# Fitting a nanobody to the helical face of a bacterial death domain-containing protein

A helical surface that mixes aliphatic side chains with amides and basic residues poses a chemical problem: a binder must cover the greasy parts without burying polar groups that have no partner. Here that surface belongs to a bacterial death domain-containing protein, and the binder is a nanobody. Every structure and every effect described below is a computational prediction rather than a measurement.

Target sequence: MPAVVVANEWVETARLFGDPENVITDALRNYSIEQCQQRINQAVAQITGYKQQYHCDYKHFHRAIQIDESFLTQIEAQNPLWEEDTMEWEYWLEEQQVWLNRLGDILRR

Starting nanobody: QVQLVETGGGLVQPGGSLRLSCTASGFTISDYIMTWYRQAPGKQRELVAVISPDSGFINYTDSVRGRFTISRDNTKNMVYLQMNSLKPEDTAVYYCNVLDGSSWGQGTQVTVSS

Modelled complex:
Amino acid sequence: MPAVVVANEWVETARLFGDPENVITDALRNYSIEQCQQRINQAVAQITGYKQQYHCDYKHFHRAIQIDESFLTQIEAQNPLWEEDTMEWEYWLEEQQVWLNRLGDILRR
Amino acid sequence: QVQLVETGGGLVQPGGSLRLSCTASGFTISDYIMTWYRQAPGKQRELVAVISPDSGFINYTDSVRGRFTISRDNTKNMVYLQMNSLKPEDTAVYYCNVLDGSSWGQGTQVTVSS
Repeated sequence: MPAVVVANEWVETARLFGDPENVITDALRNYSIEQCQQRINQAVAQITGYKQQYHCDYKHFHRAIQIDESFLTQIEAQNPLWEEDTMEWEYWLEEQQVWLNRLGDILRR
Repeated sequence: QVQLVETGGGLVQPGGSLRLSCTASGFTISDYIMTWYRQAPGKQRELVAVISPDSGFINYTDSVRGRFTISRDNTKNMVYLQMNSLKPEDTAVYYCNVLDGSSWGQGTQVTVSS
């Protein structure tokens, strides 16, 4: 596993606040948690937008467009780009899951 | 207006249990990832637990794993934190929020002391 060299200036800065290894580790953990949170929230915003647009969650939407002709006809009339929206909606669901898993890994450290 | 009201804190001996409740108003939690944070005196607020909208993803910071259980009731717009095997280091003000939210309630004080 590759090592990362931390400049002495940052080690000395960390020493102001406690044991440098603990300070640096805690700072990276906190930064990483914040970065995961931002990406999860971006995905949540997109998913929520599609739920509002289509008046259902993805599980219902995905099944309904395959088996409910009345639903599909309504969707095609109101949302001509629904196929593109389906792909984007699925993408954001996957993105949310990826970043939740990464957050979980960080929380276990 | 968005409001989060935390309740259920108190003074408890080590090894004891408490159940925290969070009542959300001004928005519906059912679409949101909900969290519990805590802040001990002189320390920054830290993430304790996270739960996805359908409860399909649940995770905890390592220091509380196996002792704390987060849950939610979307129909009541509430989030819970069951805290078992409490330790003095769990002493803090506990807050609930949406993940990365900026609106904070007053929190509820948990004090673990003999």

Numbering runs sequentially along each chain and follows no antibody scheme. Each step modifies the incumbent, the best design so far, and is compared with it.

At the start, the nanobody's CDR1 covers target I40, V44 and L100 with I33, while its D31 forms a salt bridge with target K51. In CDR2, F57 lies against target L100 and N59 against target G104. CDR3 meets target Q37, I40 and N41, and the framework reaches target R29, Q37, L107 and R108.

## Step 1: F57V and D100Q

With F57V and D100Q, the modelled interface is essentially unchanged, and the starting design remains the incumbent. The smaller valine still reaches target L100. Binder Q100 keeps the aspartate's contact with target Q37, touches Q38 and hydrogen-bonds to E34 and N41. These extra contacts bring no net gain, possibly because losing the aromatic ring offsets them.

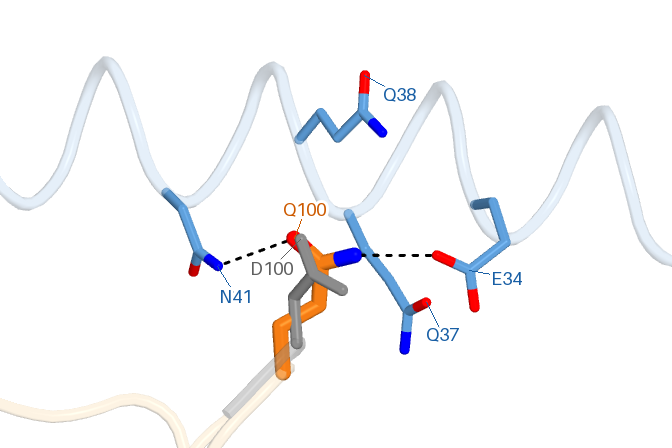
D100Q beside target E34, Q37, Q38 and N41, with the old side chain gray, the new one orange and target residues blue. These views use one predicted model apiece and draw its polar contacts as dashes; some don't hold up in repeat predictions, and the text doesn't count them.

## Step 2: N59F and L99M

The modelled interface deteriorates with N59F and L99M, and neither is kept. Binder F59 adds target L100 to the existing G104 contact. In CDR3, M99 retains the leucine's contacts with target Q37, I40 and N41 and extends to L103. Both cover more nonpolar surface, so the contacts do not explain the decline.

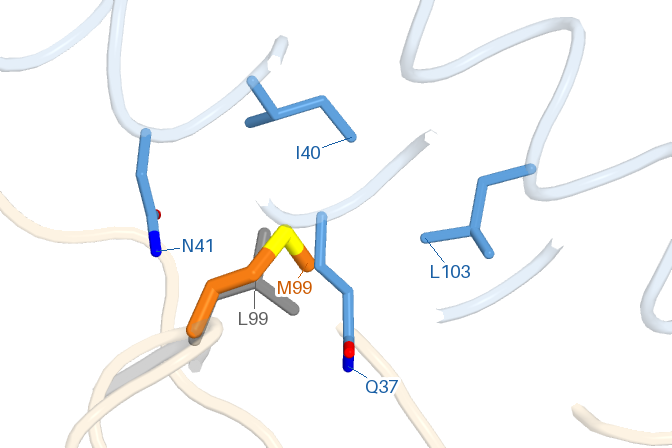
L99M with target Q37, I40, N41 and L103.

## Step 3: I33F and L99N

I33F and L99N together improve the modelled interface, giving a new incumbent. Binder F33 keeps target I40, V44 and L100 and adds Q96. Binder N99 gives up the leucine's contact with target I40 but hydrogen-bonds to Q37, while its backbone still bonds to N41. An amide plausibly suits these amide neighbours, though either substitution could be responsible.

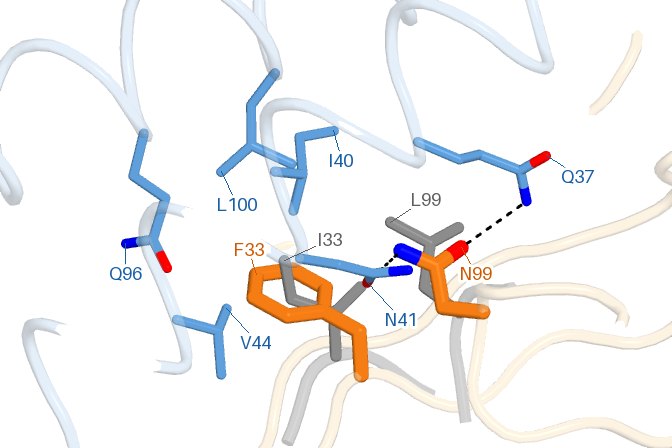
I33F and L99N among target Q37, I40, N41, V44, Q96 and L100.

## Step 4: F33Y and G101Y

After F33Y and G101Y, the modelled interface deteriorates sharply, and the nanobody can no longer be placed reliably. Binder F33 sat in a largely aliphatic patch, where a hydroxyl might go unpaired, whereas G101 had no consistent target contact. Either tyrosine could be the obstacle, and both are discarded.

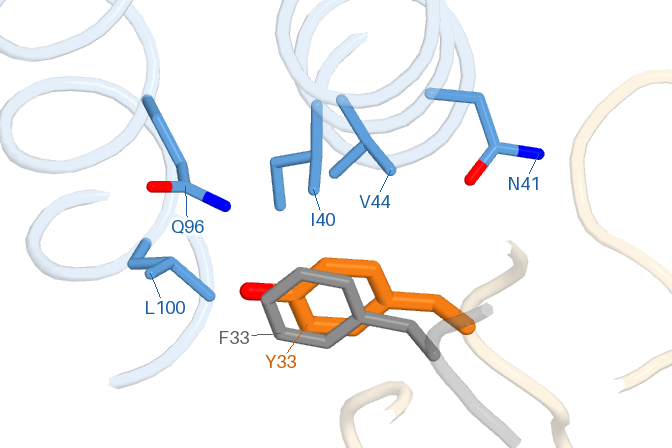
F33Y with target I40, N41, V44, Q96 and L100.

## Step 5: F33I, N59T and D100G

Combining F33I, N59T and D100G improves the modelled interface, and all three carry forward. The restored isoleucine contacts target I40 and L100, so the ring's wider reach is dispensable here. Binder T59 sits against target G104, whereas N59 had shifted to L107. Binder G100, like the aspartate, only grazes the target, but neighbouring N99 gains a hydrogen bond to the backbone of target Q37. Glycine may let CDR3 settle more closely.

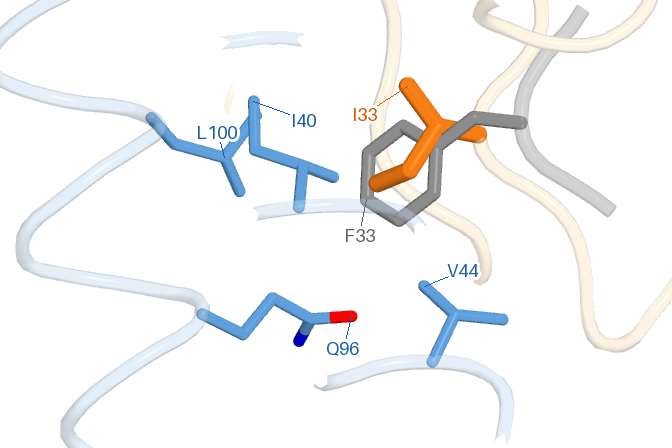
F33I with target I40, V44, Q96 and L100.

## Step 6: F57I, T59N and G100E

The incumbent survives F57I, T59N and G100E, with which the modelled interface deteriorates. Binder I57 keeps target L100 but trades N101 for Q97, and binder N59 bonds to the backbone of target L100. Binder E100 now leans on target Q37, while N99 loses its hydrogen bonds to that residue, which may outweigh the additions.

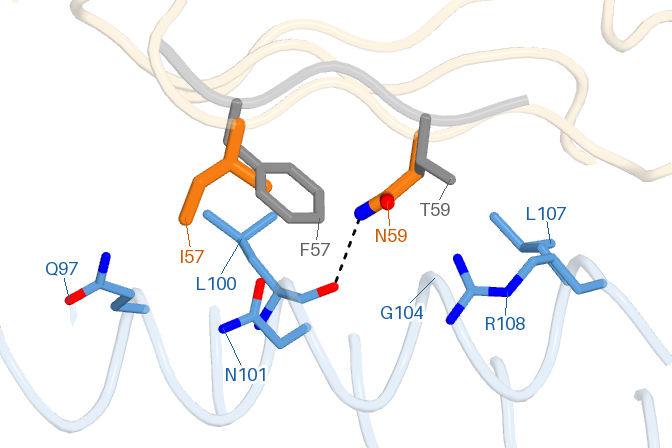
F57I and T59N with target Q97, L100, N101, G104, L107 and R108.

## Step 7: I33Y, F57Y and G100D

With I33Y, F57Y and G100D, the modelled interface deteriorates severely, leaving no dependable binding geometry, and the variant is dropped. Both tyrosines introduce hydroxyls where hydrocarbon met target L100. Tyrosine at binder position 33 again accompanies a lost pose, which casts suspicion on it without isolating it.

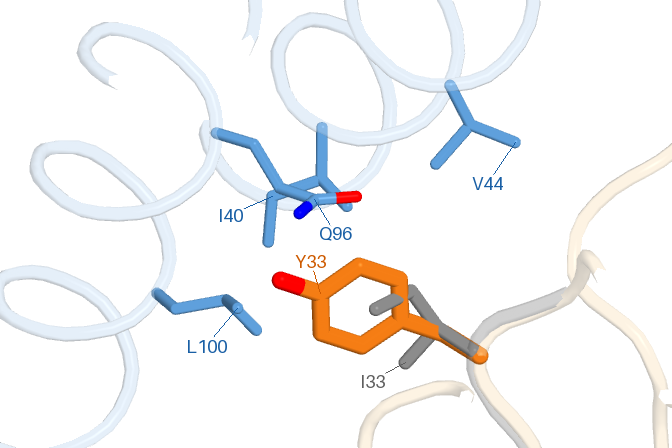
I33Y laid onto the earlier design's pose, with target I40, V44, Q96 and L100.

## Step 8: I33L, T59F and N99Q

I33L, T59F and N99Q make the modelled interface deteriorate drastically, and the incumbent stays. The complex is too uncertain for new contacts to be read. Binder N99 had hydrogen-bonded to target Q37 and N41, and an extra methylene could misplace its amide, although the changes facing target I40 and G104 may also contribute.

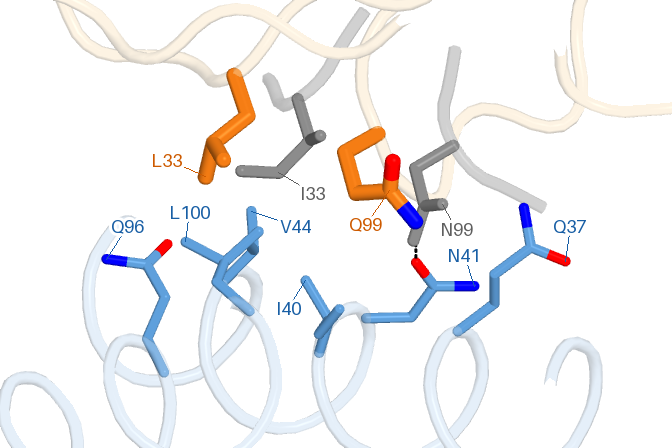
N99Q and I33L with target Q37, I40, N41, V44, Q96 and L100.

## Step 9: T59N and N99L

Reverting to the starting residues through T59N and N99L makes the modelled interface deteriorate, so the incumbent holds. Binder position 59 meets target G104 either way. Binder L99 gains target I40 and L103 but keeps only its backbone bond to N41, and binder I33 loses target I40. Hydrogen bonding may matter more than nonpolar coverage at position 99.

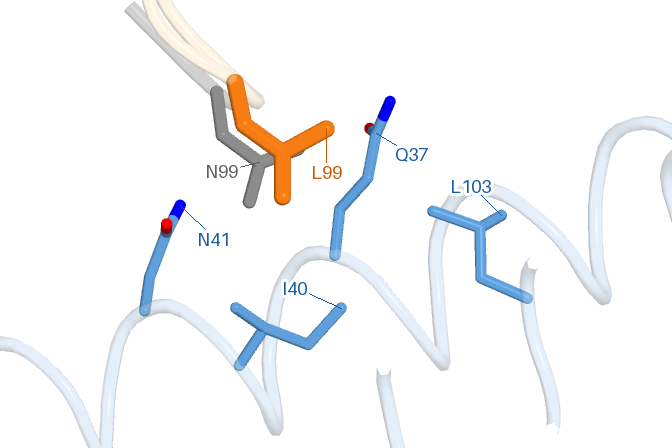
N99L with target Q37, I40, N41 and L103.

## Step 10: Y32V and G101K

The modelled interface improves with Y32V in CDR1 and G101K in CDR3, and this variant becomes the incumbent. Neither old residue touched the target consistently. Binder V32 now brushes target V44, while binder K101 rests against target N41, as does N99. The lysine forms no salt bridge, so any benefit from it probably lies in packing.

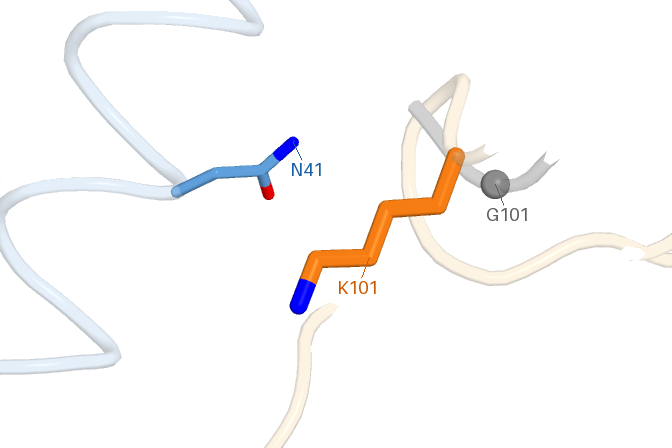
G101K beside target N41.

## Step 11: D31V and N99H

Under D31V and N99H, the modelled interface deteriorates steeply and no credible pose remains, so both are rejected. Valine cannot reproduce the salt bridge to target K51, and a histidine ring may not fit the asparagine's bonding geometry at target Q37 and N41. The two effects cannot be separated.

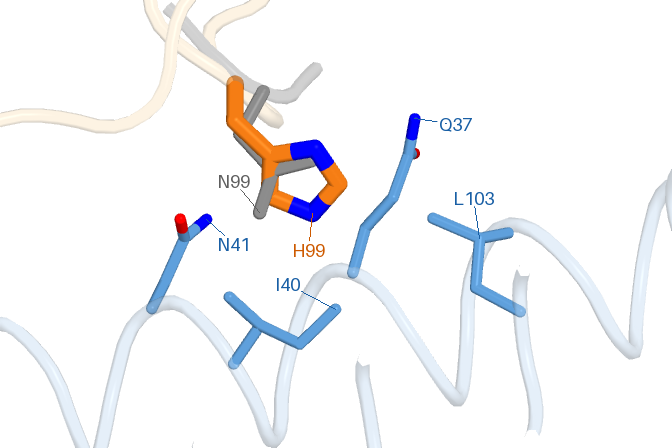
N99H with target Q37, I40, N41 and L103.

## Step 12: F57T and G100S

F57T and G100S cause the modelled interface to deteriorate markedly and are not retained. Binder T57 keeps target L100 and hydrogen-bonds to Q97 but loses N101. Binder S100, like glycine, only skims target Q37. Binder V50 also loses its contact with target L103, suggesting looser seating on that helix.

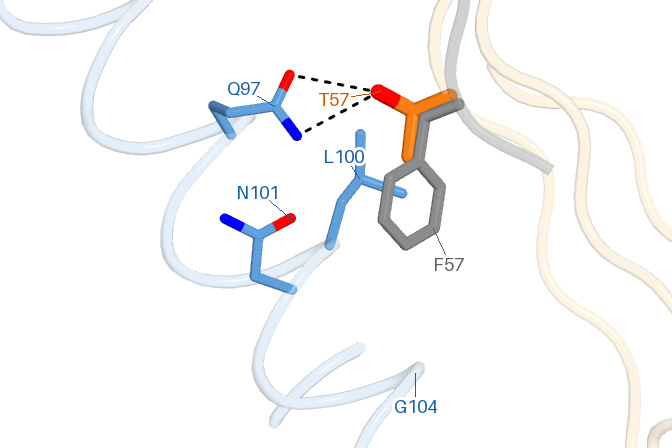
F57T with target Q97, L100, N101 and G104.

## Step 13: V32M and G100H

The modelled interface deteriorates greatly with V32M and G100H, leaving the incumbent in place. Methionine, like valine, hardly reaches target V44. Binder H100 makes fuller contact with target Q37, but N99 loses its hydrogen bond there, and binder L47 and V50 both leave target L103. Bulk at position 100 may displace more useful contacts.

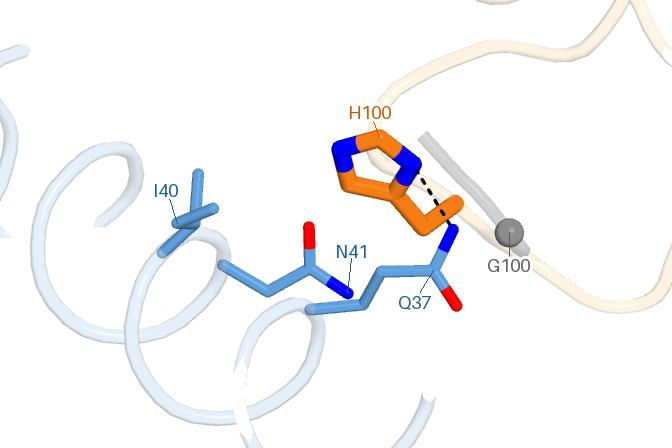
G100H with target Q37, I40 and N41.

## Step 14: N99L, G100E and K101L

When CDR3 takes N99L, G100E and K101L, the modelled interface deteriorates, and the old loop is kept. Binder L99 contacts target Q37 and I40 but makes none of the asparagine's hydrogen bonds. Binder E100 meets target N41, which binder L101 leaves for a faint touch on target Q37. The lost polar network is a likely cost.

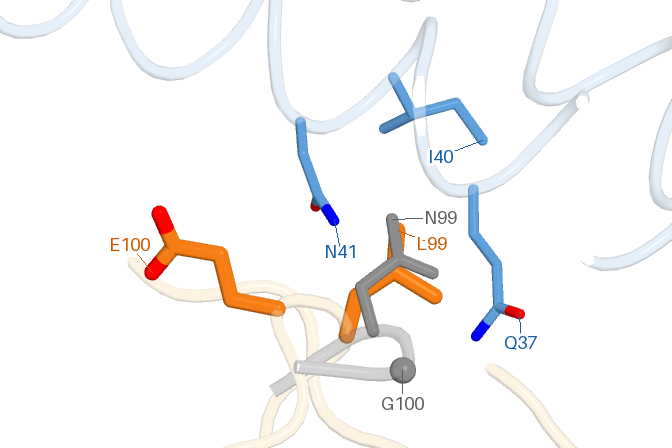
N99L and G100E with target Q37, I40 and N41.

## Step 15: T59Q and K101S

With T59Q and K101S, the modelled interface deteriorates substantially, and the incumbent stands. Binder Q59 retains target G104 and adds a hydrogen bond to R108. Serine, however, has no lasting target contact, and binder N99 also stops packing against target N41. Uncovering that asparagine may cost more than the new bond supplies.

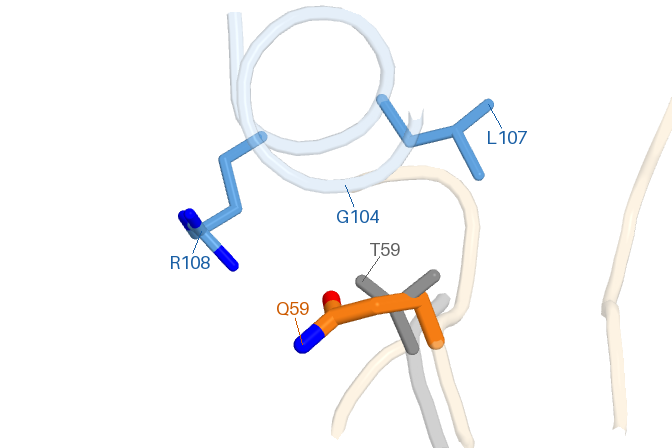
T59Q with target G104, L107 and R108.

## Step 16: S52V and G100P

S52V and G100P bring a large deterioration of the modelled interface and go no further. In CDR2, V52 engages target L100 more fully than serine did, and D54 gains a salt bridge to target K51. Yet binder I33 loses target L100, and binder L47 and V50 lose target L103. Valine may crowd the patch, or proline, still marginal to target Q37, may constrain CDR3.

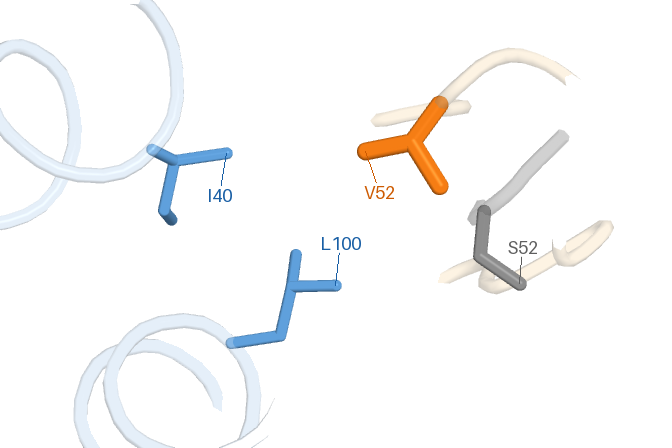
S52V with target I40 and L100.

## Step 17: F57Y and T59K

The modelled interface deteriorates heavily after F57Y and T59K, so the incumbent is unchanged. Binder Y57 preserves the ring's contacts with target L100 and N101 and bonds to the L100 backbone. Binder K59 still meets target G104 but brings positive charge near R108, making repulsion a plausible explanation.

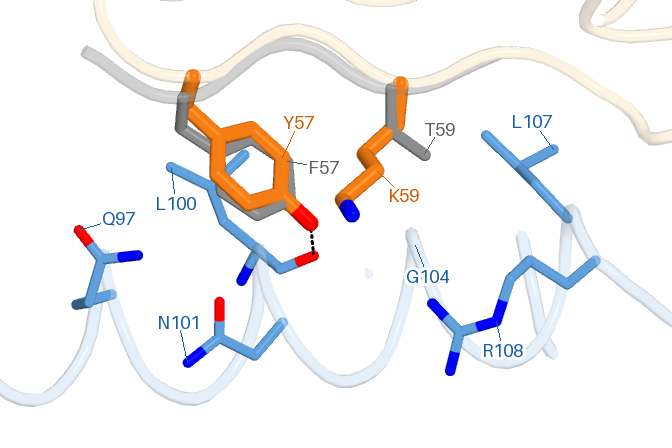
F57Y and T59K with target Q97, L100, N101, G104, L107 and R108.

## Step 18: I33L and T59P

With I33L and T59P, the modelled interface deteriorates strongly, and both are set aside. Leucine keeps target I40 and L100, and proline adds target L107 to G104, while binder V50 loses target L103. These small contact changes explain little, though proline removes a backbone NH and could distort the binder's strand.

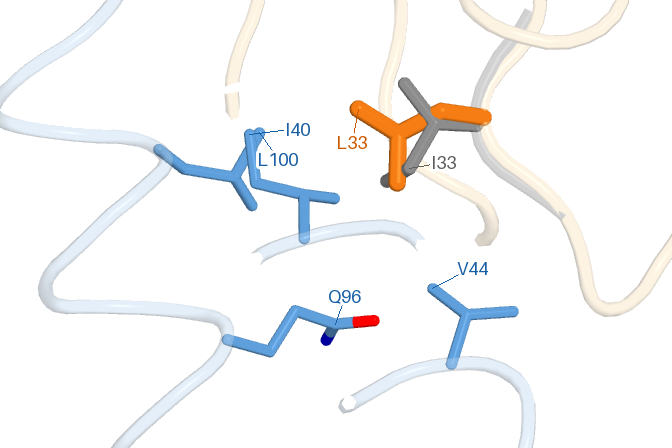
I33L with target I40, V44, Q96 and L100.

## What this target asks of a binder

The best design comes from step 10 and differs from the start by Y32V, N59T, L99N, D100G and G101K. Its modelled interface is greatly improved and is predicted with confidence.

Final nanobody: QVQLVETGGGLVQPGGSLRLSCTASGFTISDVIMTWYRQAPGKQRELVAVISPDSGFITYTDSVRGRFTISRDNTKNMVYLQMNSLKPEDTAVYYCNVNGKSSWGQGTQVTVSS

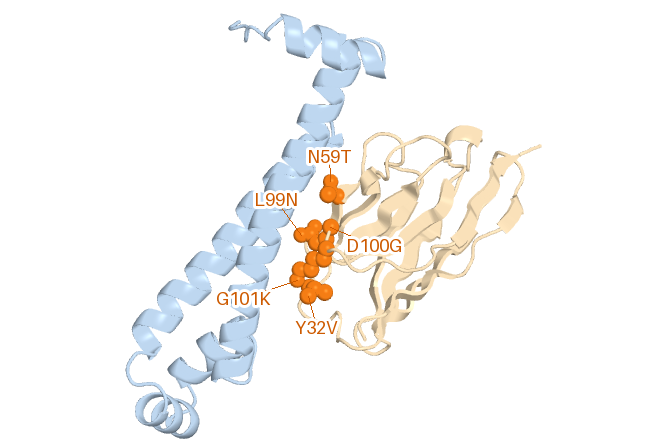
The final complex, with the target pale blue, the binder pale orange and side chains that differ from the start as orange spheres.

Because substitutions always come in groups, individual preferences remain inferences. The predictions favor nonpolar cover for target I40, L100, L103 and L107, supplied by binder I33, F57, L47 and V50, with a compact T59 against target G104. For target Q37 and N41, they favor a short amide at binder position 99, followed by glycine and a lysine that lies against N41.

Around this core, binder D31 pairs with target K51, and binder V32 has only a marginal contact. Framework Y37, Q44, T61 and D62 hydrogen-bond to target Q37, N30, R29 and the L107 backbone, respectively, though none is varied here.

The predictions argue against tyrosine at binder position 33, replacing N99, bulk or proline at 100, and lysine or proline at 59. Above all, they favor preserving the hydrogen bonds of binder N99 and the cover over target L103, since variants that trade these for new contacts fare worse.